# Mutating a minibinder against a Clostridium MarR-family regulator

The binder covers a mostly helical patch on its target, a MarR-family DNA-binding transcriptional regulator from Clostridium. Isoleucine, phenylalanine and leucine side chains form a nonpolar strip there, bordered by charged and amide groups.

Target sequence: MSADNIKCEALGKYISIVYRQGNAFLTKKFSKYNLSSGQYMFLIQLYAKDGLSQEELSYKLNIDKGTTARAIQKLEQEGYIIRIKDEKDKRTNRIYLTEKAKEIRIGFFDILINWNNILTSGLTEDEVEIAIMLMKKIAYNNLNETPTHIDS

Starting binder, a three-helix design of 89 residues: GPTREELKARLEPLMKRMRVVVRARNANQRRAAEEGETDEIQAEAKAIVKELVAQLNELQDILAAITAGVDDQADLMMKVLIKVYNEAQ

Predicted complex (target, then binder):
Amino acid sequence: MSADNIKCEALGKYISIVYRQGNAFLTKKFSKYNLSSGQYMFLIQLYAKDGLSQEELSYKLNIDKGTTARAIQKLEQEGYIIRIKDEKDKRTNRIYLTEKAKEIRIGFFDILINWNNILTSGLTEDEVEIAIMLMKKIAYNNLNETPTHIDS
Amino acid sequence: GPTREELKARLEPLMKRMRVVVRARNANQRRAAEEGETDEIQAEAKAIVKELVAQLNELQDILAAITAGVDDQADLMMKVLIKVYNEAQ
């Protein structure tokens, strides 16, 4: 239905705007930690639960293995994480926070909370809850879009 | 070790303690902005940060123990932190 297609395209526009705004804000604020937009989401997961594997991080963030590996390598190079082989499965690397990562944790959360408050300014608490629910549905709506033949 | 119910019961008291520390941090930061970074203000800030780090470690332990792997532990952690910070205002 063409009206539904138009609404889907408009939704993608606003998702893109919000993503670019967040990327710009967070990249600027995280620059003092030598963190880029591609890395901070991995730290959020590890601050919540240390010792996740690269596969678990890739799955939780819905980020491909190659991109995950590059982000982990950069975090390791900056001294924020170490990689240790899993005792039970030597093919699995587990990712642990260093003391450097623990030292920046409060400032790191300050930045994320500030961004959250910017994002939700002008929204009621109920509107925030609805927005989160809808964005989760969209993000985890496992659309495996197979190219369809659009008949003229 | 402690049961999941015991750990859940610790979450609300922890959040209350965290609000107190976050309020103290906000007040300390306001004093630093108004009066400058005196030795007293800096020493207080260090003590506050040390306590908040301990509370964040406790929060991580509680959330790790009560999460059944059903939802993102990071989402729950961020929800708690946002609530604590906003209520500390």

At the start, the binder's second helix lies against target Arg105 and Ile106. Its third runs from target Ile44 and Ala48 across Phe109 to Ile113 and Asn116, and its first reaches target Asp110.

All structures and effects on binding here are computed, and none has been checked by experiment. Each variant is made from, and compared with, the best design so far, called the parent.

## Proline in place of Val20, valine in place of Ala64

Neither binder Val20, in the first helix, nor Ala64, in the second, has a steady target contact. The predicted effect of the pair on binding is a large improvement, and this variant becomes the parent.

Val64 now rests against target Lys49, Pro20 makes no steady contact, and binder Val53 loses its backbone hydrogen bond to target Arg105. Valine may help by covering the nonpolar stem of the lysine, while proline may bend the first helix. Their contributions cannot be separated.

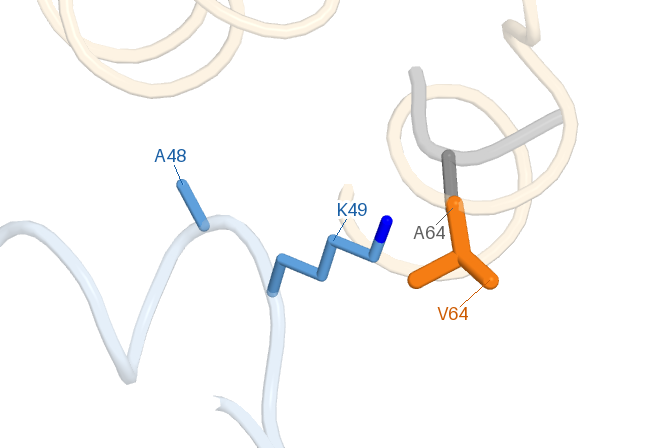
Valine in place of Ala64 beside target Ala48 and Lys49, with the old side chain gray, the new one orange and target residues blue. Only one of the repeated predictions is pictured each time, with dashes for its possible hydrogen bonds; some don't hold up in repeat predictions, and the text doesn't count them.

## Glycine in place of Ala54, arginine in place of Tyr85

Binder Ala54, in the second helix, has no regular partner, while Tyr85, in the third, lies against target Ile113. For this variant, binding probably deteriorates sharply, and the parent stays.

No reliable pose emerges, so contacts cannot explain the result. Glycine tends to destabilize helices, and arginine brings a charge to a nonpolar contact, so either could contribute.

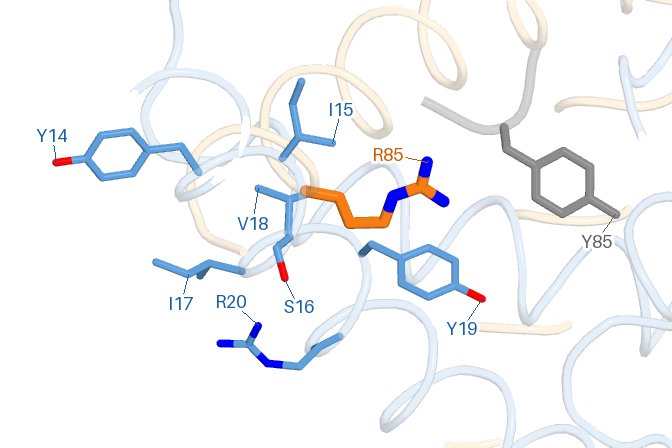
Arginine in place of Tyr85, with the variant laid onto the parent's pose and target Tyr14 through Arg20 drawn.

## Glutamate in place of both Ala74 and Tyr85

In the binder's third helix, Ala74 sits against target Ile44 and Gln45, and Tyr85 against target Ile113. Compared with the parent, this variant is predicted to bind far worse and is dropped.

Glu74 keeps both neighbors and hydrogen-bonds to Gln45, but Glu85 only grazes Ile113. Binder Met77 loses target Ile44, and binder Asn86 loses its hydrogen bond to target Asn117. Placing carboxylates beside isoleucines probably costs more than the new bonding returns.

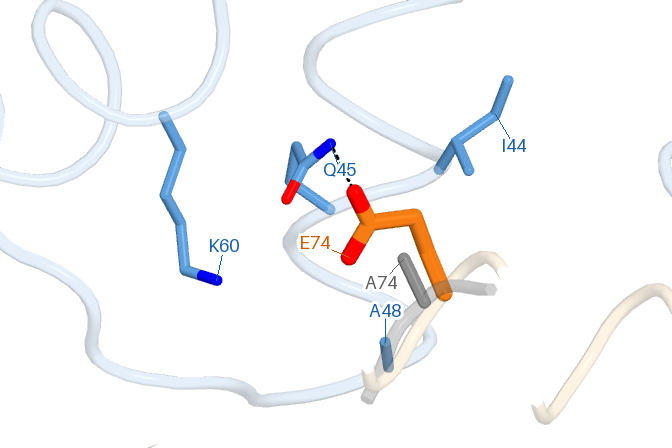
Glutamate in place of Ala74, with target Ile44, Gln45, Ala48 and Lys60.

## Tryptophan in place of Ala74, phenylalanine in place of Met78

Binder Ala74 touches target Ile44 and Gln45, and Met78, a turn along, touches target Ile44 and Leu112. The modeled effect is a large impairment, so neither mutation is kept.

Trp74 reaches target Ile44, Ala48, Phe109 and Leu112, while Phe78 meets Leu112, Ile113 and Asn116. Binder Met77 loses target Ile44 and Tyr47. The rings find new partners but may crowd out a closer fit.

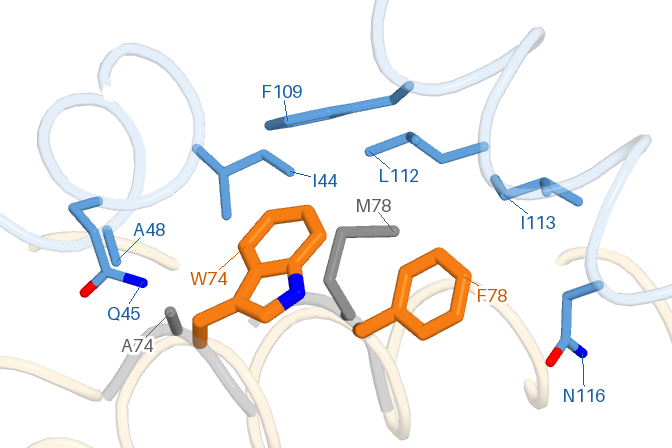
Tryptophan in place of Ala74 and phenylalanine in place of Met78, among target residues including Ile44, Phe109 and Leu112.

## Lysine in place of Arg25, serine in place of Asn57

Binder Arg25, in the first helix, forms a salt bridge with target Asp110, and Asn57, in the second, hydrogen-bonds to target Arg105. Binding is expected to deteriorate greatly, and the parent is retained.

Lys25 preserves the bridge and touches target Ile106, and binder Gln29 adds a hydrogen bond to Asp110. Ser57 scarcely reaches Arg105. That missing bond is a plausible cause, although lysine may also be an imperfect substitute for arginine.

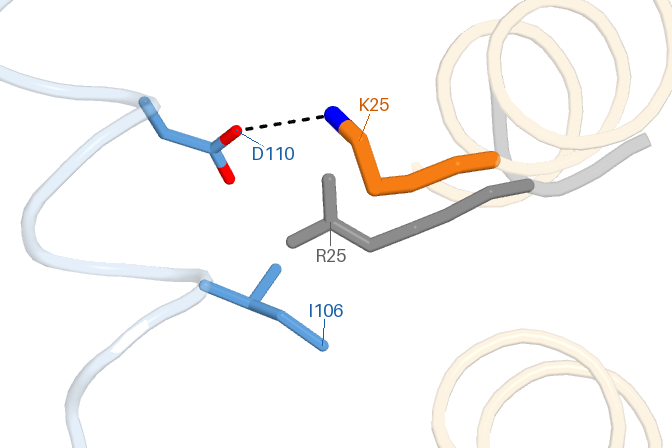
Lysine in place of Arg25, with target Ile106 and Asp110.

## Serine in place of Gln73, glutamine in place of Met78

Binder Gln73, in the third helix, brushes target Ala48 and Lys49, while Met78 rests on target Ile44 and Leu112. Against the parent, computed binding is far worse, and the variant is set aside.

Ser73 remains marginal, and Gln78 only skims target Ile44, Phe109 and Leu112. Binder Leu56 and Met77 lose target Phe109 and Ile44, respectively. Glutamine is close to methionine in size, so its polarity may be what suits this patch poorly.

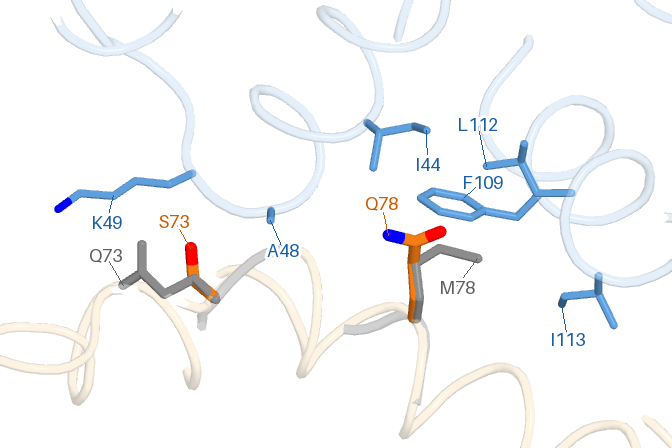
Glutamine in place of Met78 and serine in place of Gln73, near target Ile44, Ala48, Lys49, Phe109 and Leu112.

## Glutamine in place of Arg25, asparagine in place of Val70

Binder Arg25 pairs with target Asp110, and Val70, in a loop, lightly touches target Lys60. The prediction for these mutations is a large impairment, leaving the parent unchanged.

Gln25 loses the salt bridge and merely brushes target Ile106, while Asn70 has no lasting contact. Binder Leu56 and Met77 again lose target Phe109 and Ile44. Removing the positive charge opposite the aspartate is a likely contributor.

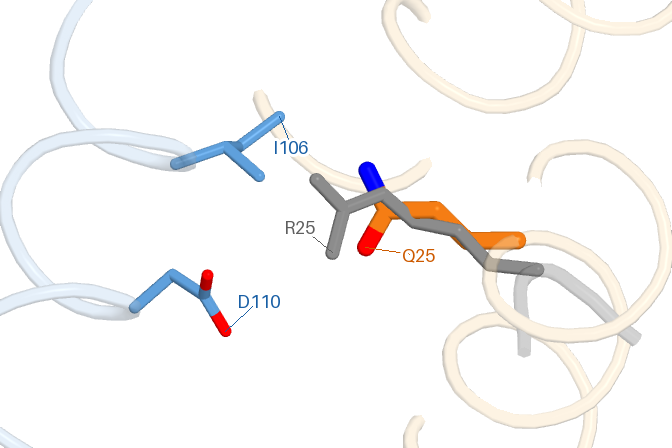
Glutamine in place of Arg25, with target Ile106 and Asp110.

## Valine in place of Leu56, phenylalanine in place of Leu81

Binder Leu56 spans target Arg105, Ile106 and Phe109 from the second helix, and Leu81 meets Phe109 from the third. Predicted binding deteriorates steeply, so both leucines stay.

Val56 retains only Arg105, while Phe81 touches Phe109 and target Ile113. A salt bridge between binder Asp75 and target Lys136 also disappears. Valine seems too short to cover the nonpolar strip, and the larger ring may disturb the fit nearby.

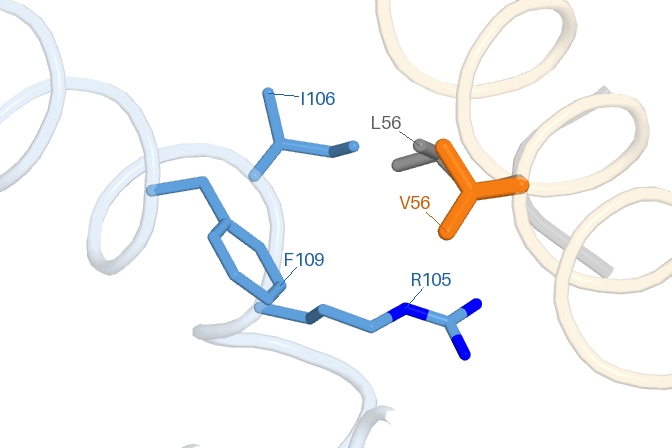
Valine in place of Leu56, with target Arg105, Ile106 and Phe109.

## Tyrosine in place of Leu52, glutamine in place of Asn57

On the binder's second helix, Leu52 contacts target Ile106 and Asn57 bonds to target Arg105. The variant's modeled binding is judged far worse than the parent's, and it is discarded.

Tyr52 still meets Ile106, but Gln57 loses the hydrogen bond. Glutamine carries the same amide one carbon farther out, which suggests that the bond depends on exact reach. The tyrosine's share is unknown.

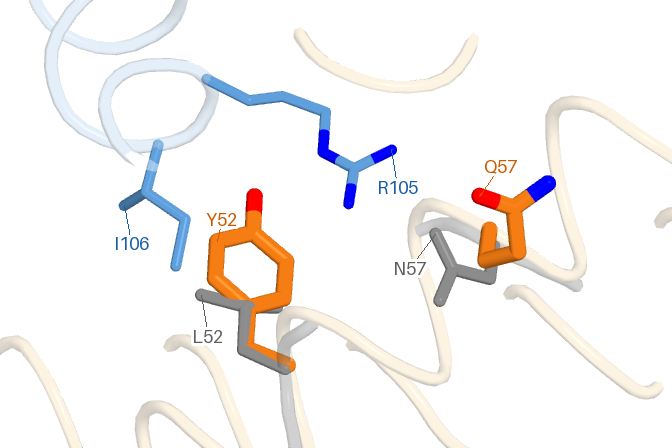
Tyrosine in place of Leu52 and glutamine in place of Asn57, with target Arg105 and Ile106.

## Lysine in place of Leu63, leucine in place of Ile82

Binder Leu63, in the second helix, grazes target Ala48, and Ile82, in the third, leans on target Asn116. The expected result is a large impairment of binding, and the parent stands.

The variant cannot be placed on the target with confidence, so the cause is unresolved. Even the mild-looking leucine cannot be cleared, since it comes together with a new charge.

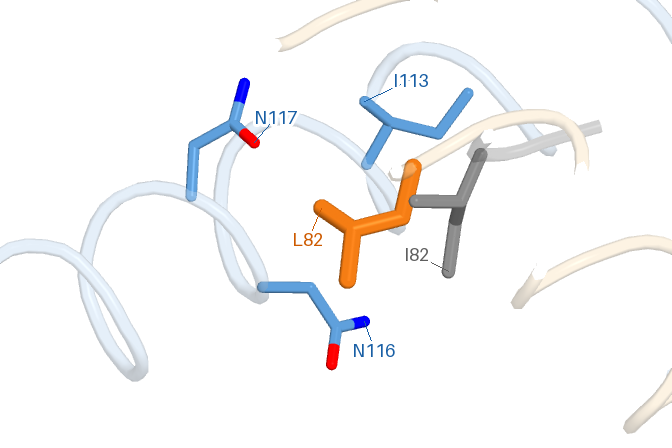
Leucine in place of Ile82, with target Ile113, Asn116 and Asn117.

## Aspartate in place of both Asn57 and Tyr85

Binder Asn57 hydrogen-bonds to target Arg105, and Tyr85 covers target Ile113. For this variant, binding is predicted to fall sharply, and neither aspartate is carried forward.

Asp57 forms a salt bridge with Arg105, and Asp85 still touches Ile113. However, binder Leu56, Met77 and Asn86 lose target Phe109, Ile44 and Asn117, respectively. A carboxylate at binder position 85, near both an isoleucine and target Asp110, may outweigh any benefit from the bridge.

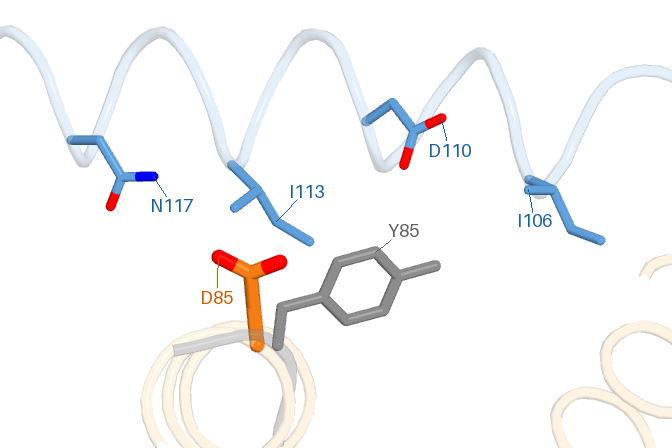
Aspartate in place of Tyr85, with target Ile106, Asp110, Ile113 and Asn117.

## Tryptophan in place of Leu52, histidine in place of Ile82

Binder Leu52 lies on target Ile106, and Ile82 on target Asn116. Set against the parent, the variant has far worse predicted binding and is dropped.

Both contacts survive, and His82 adds a hydrogen bond to target Asn117, so the contacts do not explain the loss. Tryptophan's bulk or the cost of partly burying histidine might be responsible.

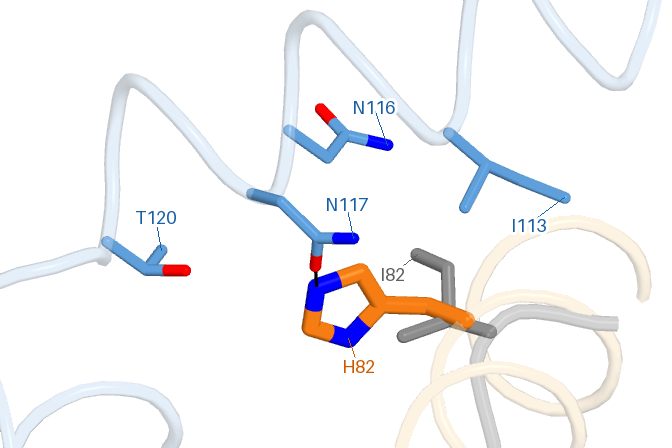
Histidine in place of Ile82, with target Ile113, Asn116, Asn117 and Thr120.

## Lysine in place of Asn57, leucine in place of Ala74

Binder Asn57 bonds to target Arg105, while Ala74 fits against target Ile44 and Gln45. The computed effect on binding is a large impairment, and the parent remains.

Lys57 has no steady partner, plausibly because Arg105 repels it. Leu74 touches target Ile44 and Ala48, while binder Met77 loses target Ile44 and Tyr47, as it does beside Trp74. This again suggests crowding, which a new salt bridge from binder Lys79 to target Glu129 apparently cannot offset.

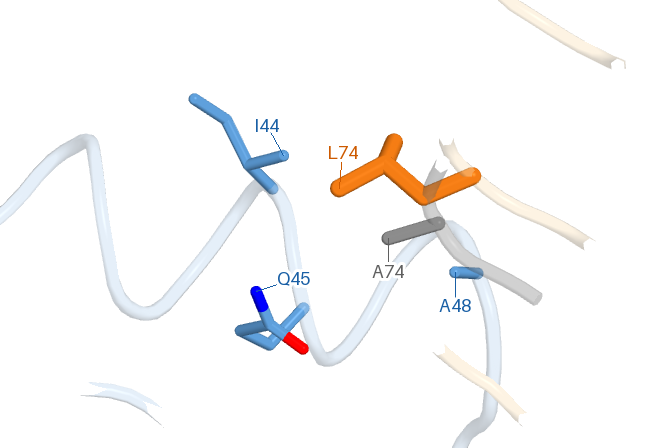
Leucine in place of Ala74, with target Ile44, Gln45 and Ala48.

## Phenylalanine in place of Met77, serine in place of Tyr85

From the binder's third helix, Met77 reaches target Ile44, Tyr47, Ala48 and Phe109, and Tyr85 meets target Ile113. Modeled binding deteriorates greatly, so both original residues stay.

Phe77 keeps only Ala48 and Phe109, and Ser85 still contacts Ile113. A rigid ring may follow this surface less well than flexible methionine, and serine offers much less nonpolar area than tyrosine.

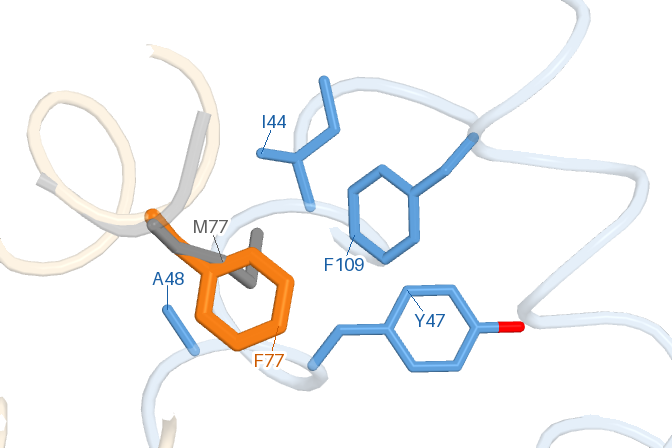
Phenylalanine in place of Met77, with target Ile44, Tyr47, Ala48 and Phe109.

## Threonine in place of Ile82, lysine in place of Tyr85

Binder Ile82 and Tyr85 rest on target Asn116 and Ile113, respectively. Relative to the parent, binding is predicted to be far worse, and the variant is not kept.

Lys85 touches Ile113, forms a salt bridge with target Asp110 and hydrogen-bonds to target Asn114. Thr82 leaves Asn116 and only brushes target Ile113 and Asn117. These polar links must compete with water and probably do not repay the lost nonpolar bulk.

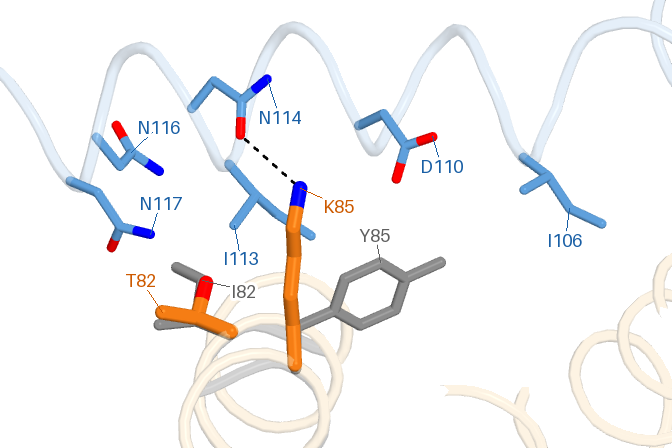
Lysine in place of Tyr85 and threonine in place of Ile82, near target Asp110, Ile113, Asn114 and Asn116.

## Tryptophan in place of Leu63, methionine in place of Tyr85

Binder Leu63 skims target Ala48, and Tyr85 lies on target Ile113. The predicted effect is a large impairment, so the parent carries on.

The pose is too uncertain to offer an explanation. Both variants that alter binder Leu63 lack a dependable pose, hinting at a structural role, but each also carries another mutation.

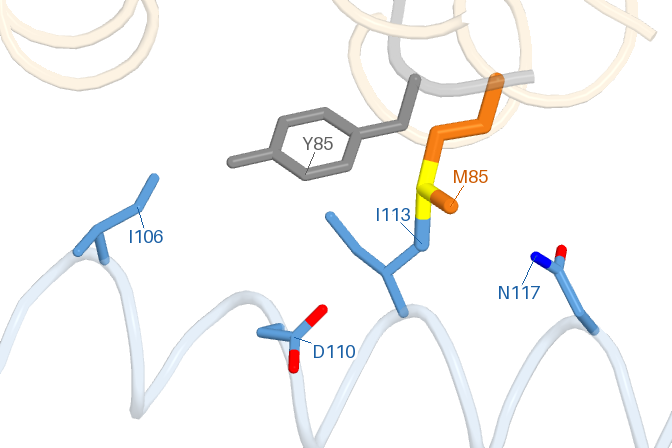
Methionine in place of Tyr85, with target Ile106, Asp110, Ile113 and Asn117.

## Phenylalanine in place of Leu52, tyrosine in place of Asn57

Binder Leu52 touches target Ile106, and Asn57 hydrogen-bonds to target Arg105. Binding is expected to deteriorate, though less severely than in the preceding variant, and the parent is kept.

Phe52 stays on Ile106, while Tyr57 lies against Arg105 without the hydrogen bond. A ring against arginine may partly replace that bond. Binder Met77 loses target Ile44, but so many different mutations share this loss that it says little about the cause.

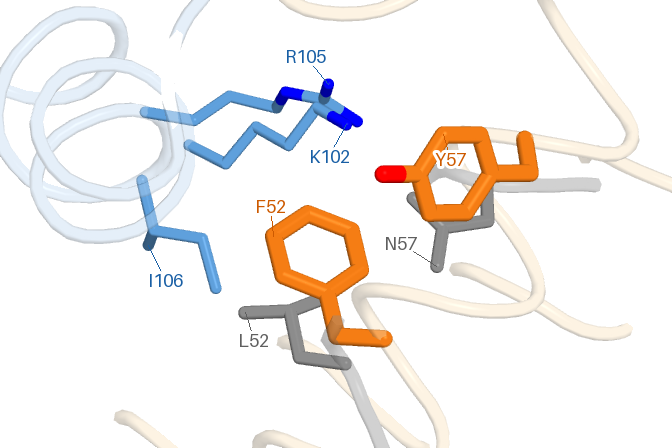
Tyrosine in place of Asn57 and phenylalanine in place of Leu52, with target Lys102, Arg105 and Ile106.

## Glutamate in place of both Asp39 and Ile62

Binder Asp39 and Ile62 sit in the second helix without steady target contacts. Compared with the parent, this variant is predicted to bind better, and both mutations are kept.

Neither glutamate holds a target contact, yet the pose shifts. Binder Val53 and Asn57 gain packing against target Ile106, and Asn57 adds a backbone hydrogen bond to target Arg105. Binder Leu52 leaves Ile106, and Leu56 leaves target Arg105 and Phe109. The benefit appears indirect, perhaps through helix stability or surface charge, and cannot be assigned to either mutation.

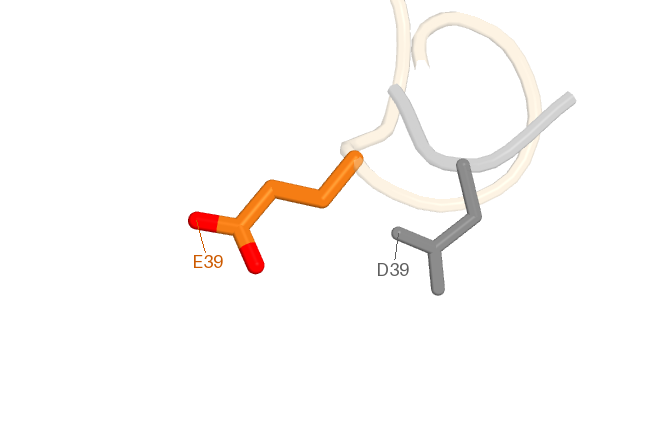
Glutamate in place of Asp39, with the old binder laid onto the new pose and no target residue near enough to draw.

## What this target wants from a binder

The best design overall carries Pro20, Glu39, Glu62 and Val64. It has a confidently modeled interface and is predicted to bind far better than the start.

Final sequence: GPTREELKARLEPLMKRMRPVVRARNANQRRAAEEGETEEIQAEAKAIVKELVAQLNELQDELVAITAGVDDQADLMMKVLIKVYNEAQ

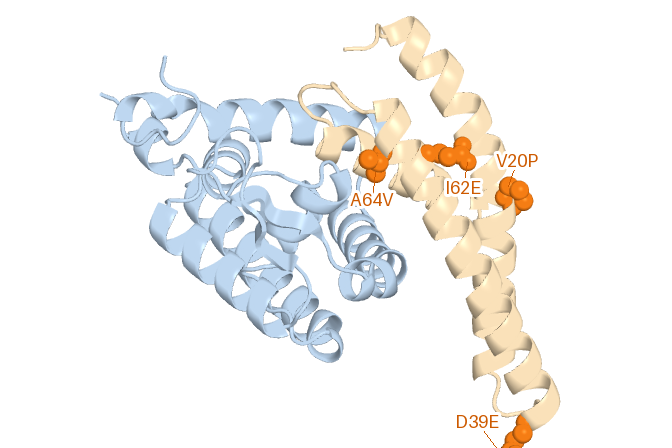
The whole final complex, with the target pale blue, the binder pale orange and side chains that differ from the start as orange spheres.

The predictions favor a closely fitted nonpolar face on the binder's third helix. In the final pose, Met77 meets target Ala48, Met78 covers target Phe109 and Leu112, and Leu81 joins it on Phe109. Binder Ile82 and Tyr85 share target Ile113. On the second helix, Val53 and Leu56 supply aliphatic side chains for target Ile106.

Around that face, they favor a positive side chain, Arg25, opposite target Asp110, and a short amide, Asn57, bonded to target Arg105 and the backbone of Lys102. The final pose also pairs binder Asp61 with target Arg105, binder Gln73 with the backbone of target Ala48, and binder Asn86 with target Asn117.

They disfavor variants that enlarge binder Ala74, shorten Leu56, put rings at 77 or 78, put polar groups at 78 or 82, or replace Arg25, Asn57, Leu63 or Tyr85. Because mutations come in pairs, each of these preferences is an inference. An added hydrogen bond or salt bridge often accompanies worse predicted binding, and both gains come from positions that had no steady target contact. The predictions therefore favor preserving the central side chains and varying the positions around them.